A single tyrosine is the only aromatic residue in a largely helical site on this target, a DUF1311 domain-containing protein from Bacteroidota. The binder is an antibody Fv. Every structure here, and every rise, fall or lack of change in binding, comes from computation rather than measurement.

Target: MKKNLLTVLLLLLSVGITQAQTREKAQTQDAETKEAINAFKTVDAELNAVFSKILTQYKSDTEFIKNVKEAQELWLKFRAAEVKAKFPDRTPGTYASGHTICVNDYLTELTVSRIVTLKIWLNGTYEGDICSGSVKIN

Starting design: VH: QVQLQQSGPELEKPGASVKISCKASGYSFTNYSMNWVKQSHGKSLEWIGLIFPVTGVASYNQKFRGKATLTVDKSSSTAYMDLLSLTSEDSAVYFCARPYRVGQGLGYWGSGTPVTVSS VL: DIELTQSPAIMSASPGEKVTMTCSASSSVKFLHWYQQKSGTSPKRWIYDTSKLASGVPGRFSGSGSGNSYSLTISSVEAEDDATYYCQQTDFTTATFGSGTKVEIK

Modelled complex:
């Protein structure tokens, strides 16, 4: 009788511990997902801010403005296509529970990389750069 | 389990060049940038630059332009840093580091590659 | 270029003391992070985005600040906190480290 009661108590404790560990892991993964989504939103806003700053600084170069707008439009379509290529739509449950984190992190990396490229026009280049093109000379 | 395995110590003469590698495993190499950090003995950390494996685009600290060149090989999940025209001031430990996520700091570090430049 | 100045460069503390170190930026930063480095090891992410503790960081650590002034506080130091602490600013595409604060526990 006492041994059977102790066995039941140990089993109940082990189930409770396992359920608490599962809930903590799920709550941690929910927090990570929110952070990944927010990181992308923040980087996407920075992309738009950098692009707007270029349009303002270069407003008198109408040919460049036309071409950089077209380049950015195509790049946004490219970003969407790259994400779909790496993470194609699948039957629900096919991807692991961290899938949304991976998608947003990939979006973020593509976007920060584009910010670096666009910042060439904000940073400018050196006098005598034969490859300067439309980039302002400092 | 994310791991960044760096190449071994280098001993070089002034004027030489060196190429340091950082092999990544345990994650999708194209999902995160790779950063490089210099630490001279007894001194602070200096950020050299980063590279995005997804595009091959790099961003540099102006201090290291012309000194360091960052590249990646996506097929081997390896990042490289070339240091050119070595001087004694380039003697340091060089770390590769991956962000945990953009805006959340460098979460994963290699063990460092010592470079010694002696005349 | 954003420069980060850390103060003090070196400090000593006894177990149980509260310590505070600062990181001042030459202009406003987007993100401010802290790293712990023990002698002969790689840095470890410690506090990110001003005040968030990395996984495994003891609750006695806290971070605060905004704009160009930031701090790291240890409410009650322990022997294992003997290390150098570096701040870092980032703006997505560039980064700068501070000069470091070495904490010696006596």
């Amino acid at each position: 009788m006492k041994k059977n009661l102790l066995t039941v108590l140990l089993l109940l404790l082990s189930v409770g511990i396992t359920q608490a560990q599962t809930r903590e892991k799920a709550q941690t993964q929910d927090a990570e997902t929110k952070e990944a989504i927010n990181a992308f939103k923040t980087v996407d806003a920075e992309l738009n801010a950098v692009f707007s700053k270029i349009l303002t600084q270069y407003k008198s170069d109408t040919e460049f403005i036309k071409n950089v707008k077209e380049a950015q439009e195509l790049w946004l379509k490219f970003r969407a296509a790259e994400v779909k290529a790496k993470f194609p739509d699948r039957t629900p449950g096919t991807y692991a529970s961290g899938h949304t984190i991976c998608v947003n992190d990939y979006l973020t990396e593509l976007t920060v990389s584009r910010i670096v490229t666009l910042k060439i026009w904000l940073n400018g280049t050196y006098e005598g750069d034969i490859c300067s093109g439309s980039v302002k000379i400092n | 389990q994310v791991q960044l395995q760096q190449s071994g110590p280098e001993l070089e003469k002034p004027g030489a060049s060196v190429k340091i590698s950082c092999k990544a495993s345990g994650y999708s190499f194209t999902n995160y940038s790779m950063n490089w950090v210099k630490q001279s003995h007894g001194k602070s950390l200096e950020w050299i630059g980063l590279i995005f494996p997804v595009t091959g685009v790099a961003s540099y600290n102006q201090k290291f332009r012309g000194k360091a060149t960052l590249t990646v090989d996506k097929s081997s999940s390896t990042a490289y840093m070339d240091l050119l025209s070595l001087t004694s001031e380039d003697s340091a430990v060089y770390f590769c580091a991956r962000p945990y996520r953009v805006g959340q700091g460098l979460g994963y570090w290699g063990s460092g590659t010592p470079v010694t430049v002696s005349s | 270029d954003i420069e980060l100045t850390q103060s003090p460069a070196i400090m000593s503390a006894s177990p149980g003391e509260k310590v505070t170190m600062t990181c001042s930026a030459s202009s406003s930063v987007k993100f401010l992070h802290w790293y712990q480095q023990k002698s002969g090891t790689s840095p470890k992410r410690w506090i990110y985005d001003t005040s968030k503790l990395a996984s495994g960081v003891p609750g006695r650590f806290s971070g605060s600040g905004s704009g160009n002034s930031y701090s790291l506080t240890i409410s009650s130091v322990e022997a294992e906190d003997d290390a150098t602490y570096y701040c870092q600013q980032t703006d997505f595409t560039t980064a700068t480290f501070g000069s470091g604060t070495k904490v010696e526990i006596k």

Binder residues are marked HC (heavy chain) or LC (light chain), and unmarked residues are the target's. Numbering runs sequentially along each chain, not by an antibody scheme.

At the start, CDR-H1 reaches K86, D105, that tyrosine (Y106) and E109. CDR-H2 lies along the helix bearing V112, S113 and V116, while CDR-H3 meets E32, E35 and D105. The light chain forms salt bridges with E46 and K119.

## HC Y32->G

The predicted effect of HC Y32->G is inconsequential. In CDR-H1, the tyrosine packs against D105 and hydrogen-bonds to it, whereas glycine only grazes E109. The loop's hydrogen bonds to K86 also vanish, and HC V57 gains contact with S113. The lost contacts seem dispensable, and the starting design stays.

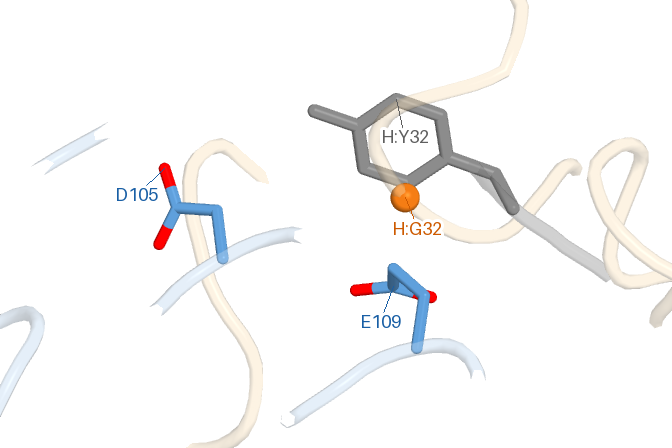
HC Y32->G near D105 and E109, with the old side chain in gray, the new in orange and target residues in blue. Only one of the repeated predictions is pictured each time, with dashes for its possible hydrogen bonds; the discussion ignores those that don't recur across predictions.

## HC Y100->M

The verdict on HC Y100->M is unchanged predicted binding. This CDR-H3 tyrosine lies against E32 and hydrogen-bonds to it, while methionine finds no lasting partner. CDR-H1 loses some contacts and HC V102 gains V43. The tyrosine apparently contributes little, and the substitution is set aside.

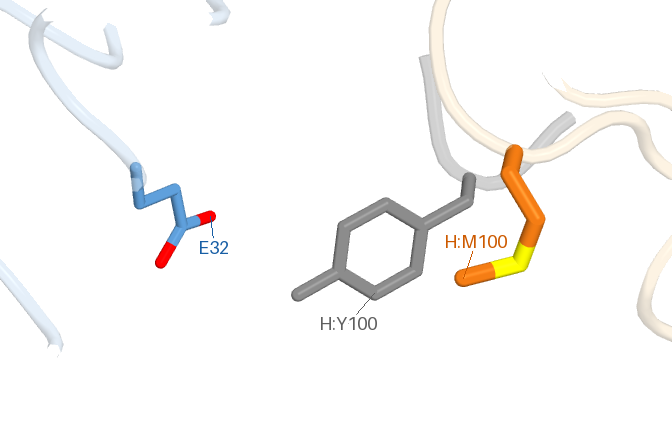
HC Y100->M near E32.

## HC F52->Y

HC F52->Y doesn't move predicted binding. Both rings cover V112, S113 and V116 from CDR-H2. Tyrosine also touches E109, but HC T55 loses its hydrogen bond to S113, so the changes may cancel. Phenylalanine stays.

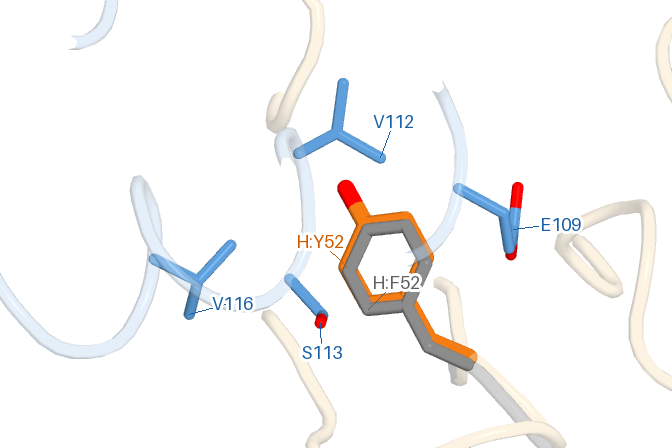
HC F52->Y with E109, V112, S113 and V116.

## HC V57->Y

The computed call for HC V57->Y is a loss. Valine in CDR-H2 rests on V116, a natural hydrophobic pairing. Tyrosine gives this up and merely brushes S113 and T117, and HC T55 stops packing against S113. The ring is probably too large to sit where valine does, so it is dropped.

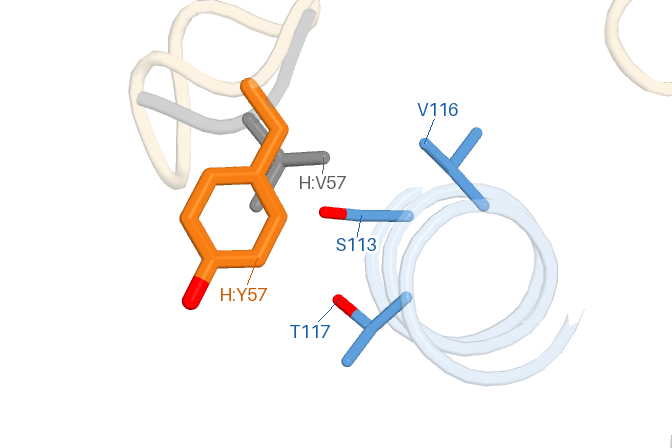
HC V57->Y with S113, V116 and T117.

## HC S59->Y

With HC S59->Y, predicted binding appears greatly diminished. The small CDR-H2 serine also sits against V116. The tyrosine design cannot be placed on the target reliably, leaving no new contacts to interpret. Crowding is a plausible cause, and serine is retained.

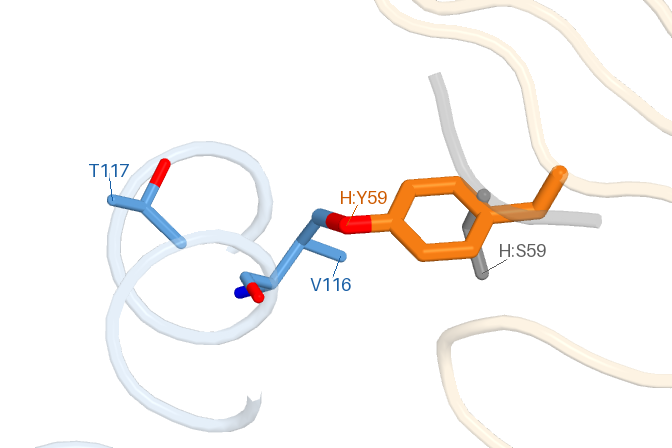
HC S59->Y near V116 and T117.

## HC Y32->H

HC Y32->H is predicted to be beneficial. Histidine gives up tyrosine's hydrogen bond and packing at D105, and only skims D105 and E109. HC N31 now packs against D105 and loses its bond to K86. A smaller polar ring may suit these acidic neighbours, but the contacts do not clearly explain the gain. This becomes the best design so far.

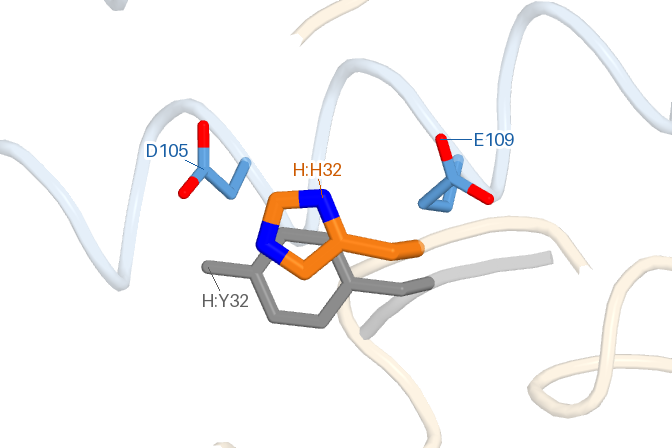
HC Y32->H near D105 and E109.

## HC V57->R

The verdict on HC V57->R is reduced predicted binding. Arginine keeps the contact with V116 and adds a hydrogen bond to T117, so the contacts alone do not account for the decline. As with tyrosine, a large side chain may fit poorly here, and a partly buried charge could add a cost. Valine stays.

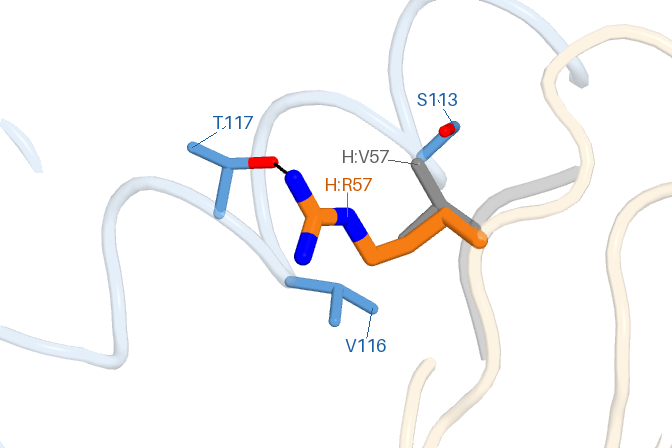
HC V57->R with S113, V116 and T117.

## HC V54->N

HC V54->N impairs predicted binding. This CDR-H2 valine nestles against Y106, E109 and L110, and asparagine keeps only Y106. HC T55 also loses packing against S113, and new contacts from HC N31, HC H32 and HC F52 do not compensate. A polar amide is probably a poor partner for this largely nonpolar patch, and it is not kept.

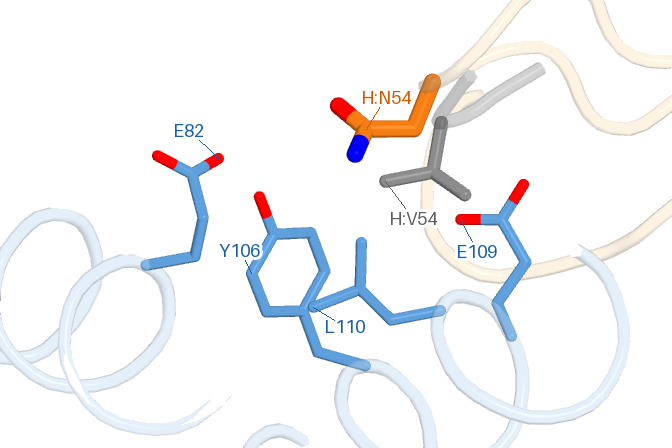
HC V54->N with E82, Y106, E109 and L110.

## HC F52->L

The computed call for HC F52->L is a gain. Leucine keeps V112 and S113 but no longer reaches V116, so additional contact is not the explanation. A smaller, branched hydrophobic side chain may settle against the helix more comfortably than either aromatic ring. Leucine joins HC H32 in the best design so far.

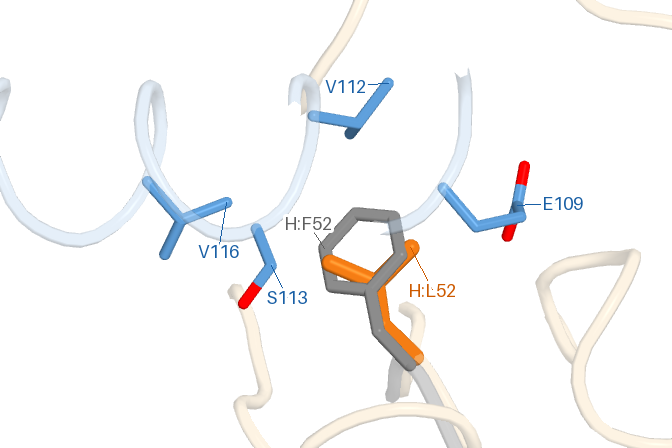
HC F52->L with E109, V112, S113 and V116.

## HC V57->I

With HC V57->I, predicted binding appears unaffected. Isoleucine lies on V116 just as valine does. The position seems to tolerate an extra carbon when the side chain remains compact and nonpolar, but nothing is gained and valine is retained.

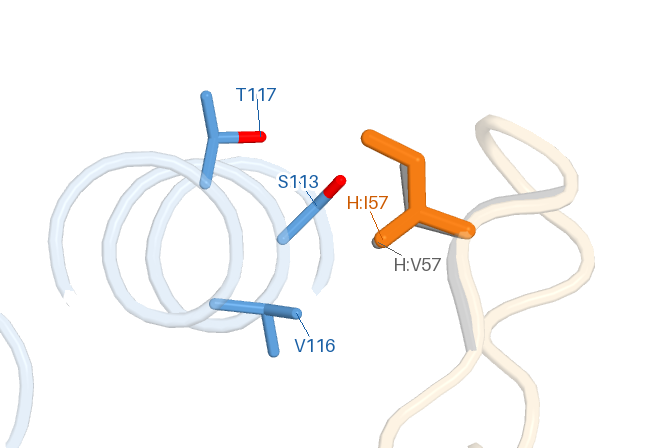
HC V57->I with S113, V116 and T117.

## HC L52->Y / HC V57->G / HC R101->Q

The combination HC L52->Y / HC V57->G / HC R101->Q is predicted to be severely detrimental. Beforehand, HC L52 covers V112 and S113, and HC V57 covers V116. HC R101, in CDR-H3, forms salt bridges with E32 and D105 and lies along E35, A36 and A39. Afterward, no dependable bound arrangement emerges. Losing a charge while disturbing the hydrophobic packing could explain this, but no single substitution can be blamed. All are discarded.

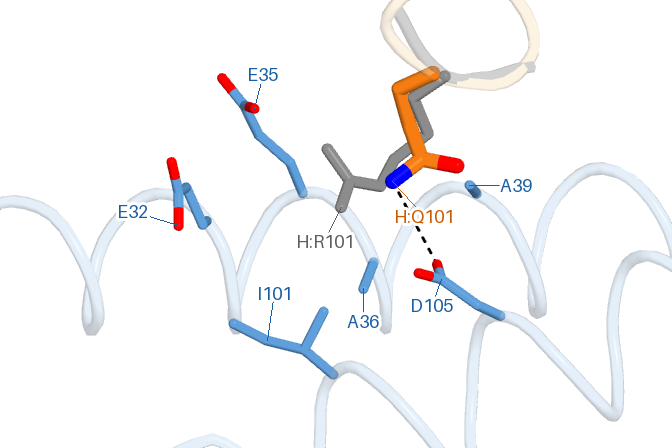
HC R101->Q with E32, E35, A36, A39, I101 and D105.

## HC Y100->R / HC Q104->Y / LC F92->I

The verdict on HC Y100->R / HC Q104->Y / LC F92->I is improved predicted binding. In CDR-H3, HC R100 replaces tyrosine's contacts at E32 with salt bridges to both E32 and E35. HC Y104 trades glutamine's hydrogen bond to E35 for packing against it and a hydrogen bond to N38. In CDR-L3, LC I92 keeps V43 and E46 and exchanges T42 for V112.

Nearby, LC F31 takes over T42, HC V102 reaches V43 and HC R101 gains a salt bridge to E35, while HC N31 loses a hydrogen bond to the C102 backbone. Better charge matching and closer nonpolar fit are both plausible reasons, and the credit cannot be divided. All three substitutions enter the best design so far.

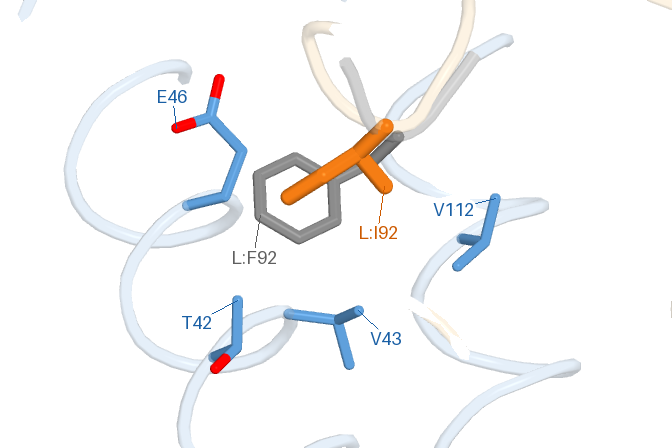
LC F92->I with T42, V43, E46 and V112.

## HC V54->I

HC V54->I leaves predicted binding where it is. Isoleucine preserves the packing against Y106, E109 and L110. Set beside asparagine, this suggests that nonpolar character matters more here than exact size. Valine stays.

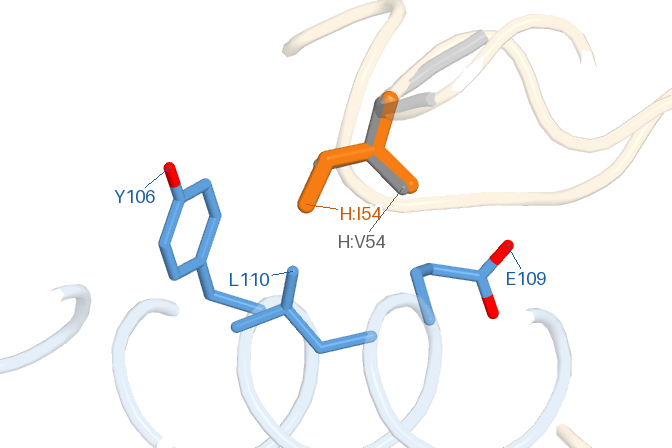
HC V54->I with Y106, E109 and L110.

## LC D91->E

The computed call for LC D91->E is no change. The CDR-L3 aspartate forms a salt bridge with K119, which the longer glutamate hardly meets. HC R100 also loses its bridge to E32, while HC R101 gains packing there and HC N31 regains its bond to the C102 backbone. The K119 bridge may be modest in value or offset by these shifts. Aspartate is retained.

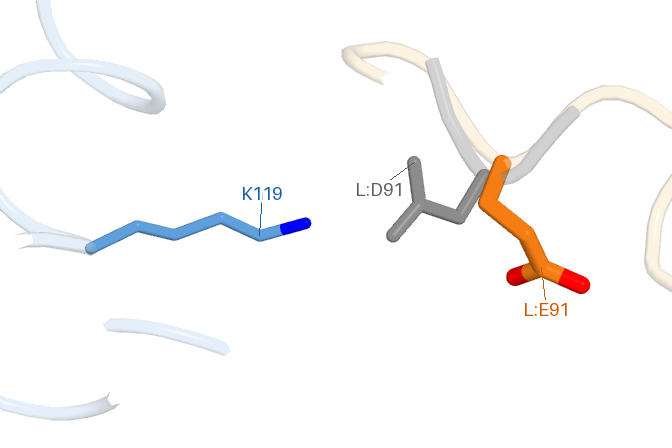
LC D91->E near K119.

## HC L52->N

With HC L52->N, predicted binding appears diminished. Asparagine stays against S113 and hydrogen-bonds to E109, including its backbone, and HC S33 adds another bond to E109. However, both this position and LC I92 lose V112, and HC V54 stops packing against E109. The new hydrogen bonds, which must compete with water, probably cannot repay the lost packing. Leucine stays.

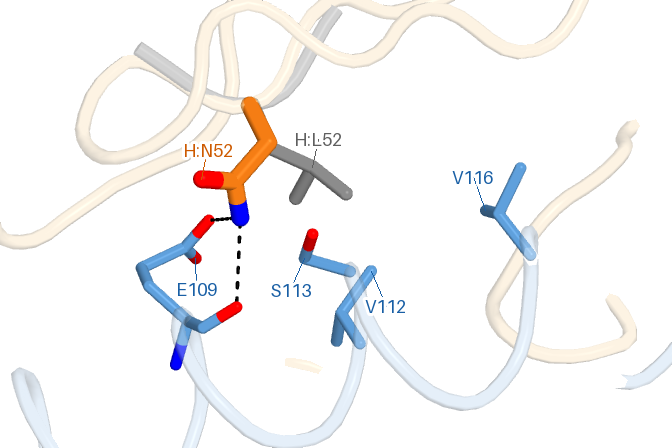
HC L52->N with E109, V112, S113 and V116.

## HC N31->S

HC N31->S is predicted to make little difference. Asparagine in CDR-H1 lies against D105, whereas the shorter serine makes only glancing contact with D105 and E109. That packing seems to matter little, and the substitution is not carried forward.

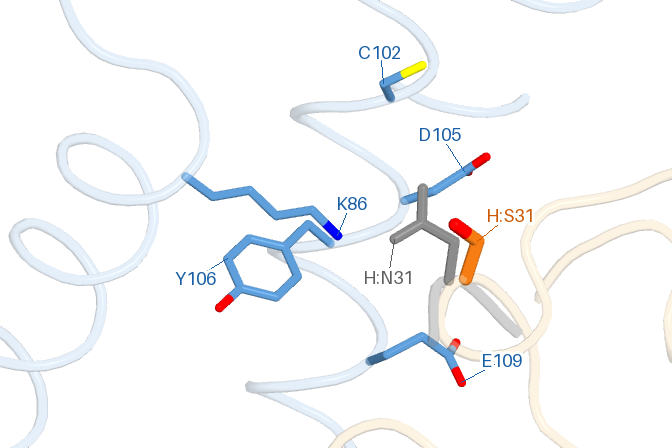
HC N31->S with K86, C102, D105, Y106 and E109.

## HC R101->S

The verdict on HC R101->S is weaker predicted binding. Arginine runs along E35, A36 and A39 and forms salt bridges with E35 and D105, linking two parts of the site. Serine scarcely reaches A39 and D105. LC D91 also loses its bridge to K119, though HC N31 regains the C102 backbone bond. Both length and charge probably matter, and arginine is kept.

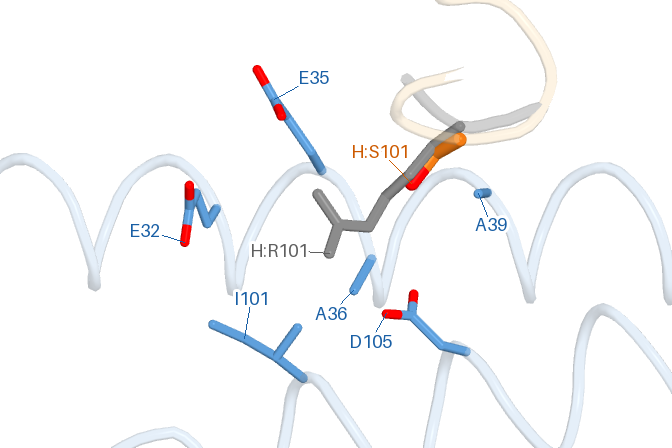
HC R101->S with E32, E35, A36, A39, I101 and D105.

## The final design

The best design overall carries HC Y32->H / HC F52->L / HC Y100->R / HC Q104->Y / LC F92->I. It is predicted to bind far better than the start, with a confidently modelled interface.

Final design: VH: QVQLQQSGPELEKPGASVKISCKASGYSFTNHSMNWVKQSHGKSLEWIGLILPVTGVASYNQKFRGKATLTVDKSSSTAYMDLLSLTSEDSAVYFCARPRRVGYGLGYWGSGTPVTVSS VL: DIELTQSPAIMSASPGEKVTMTCSASSSVKFLHWYQQKSGTSPKRWIYDTSKLASGVPGRFSGSGSGNSYSLTISSVEAEDDATYYCQQTDITTATFGSGTKVEIK

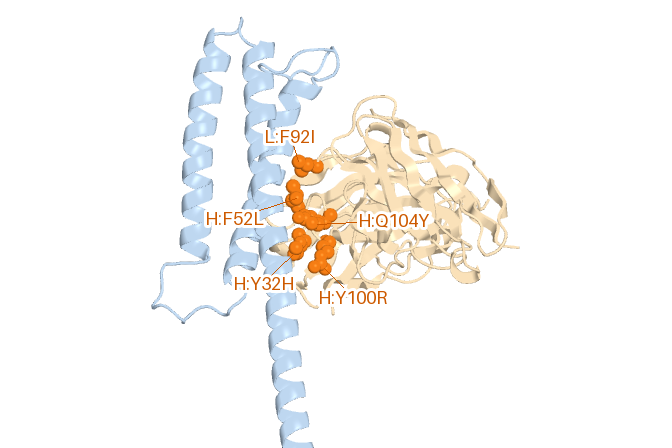
The whole final complex, with the target in pale blue, the binder in pale orange and side chains that differ from the start as orange spheres.

## What this target wants

The predictions favor positive charge facing E32, E35 and D105. The clearest case is arginine at HC 101, which supplies packing as well as salt bridges. Arginine at HC 100, tyrosine at HC 104 and isoleucine at LC 92 are supported as a group.

Along the helix from Y106 to V116, they favor compact hydrophobic side chains: leucine at HC 52, and valine or isoleucine at HC 54 and HC 57, with a small serine kept at HC 59. In CDR-H1, histidine is preferred at HC 32, while HC 31 and the hydrogen bonds to K86 appear more forgiving.

The predictions argue against tyrosine or arginine at HC 57, tyrosine at HC 59, asparagine at HC 52 or HC 54, and shortening HC R101 to serine. On this surface, an added hydrogen bond is not expected to make up for a poorer nonpolar fit.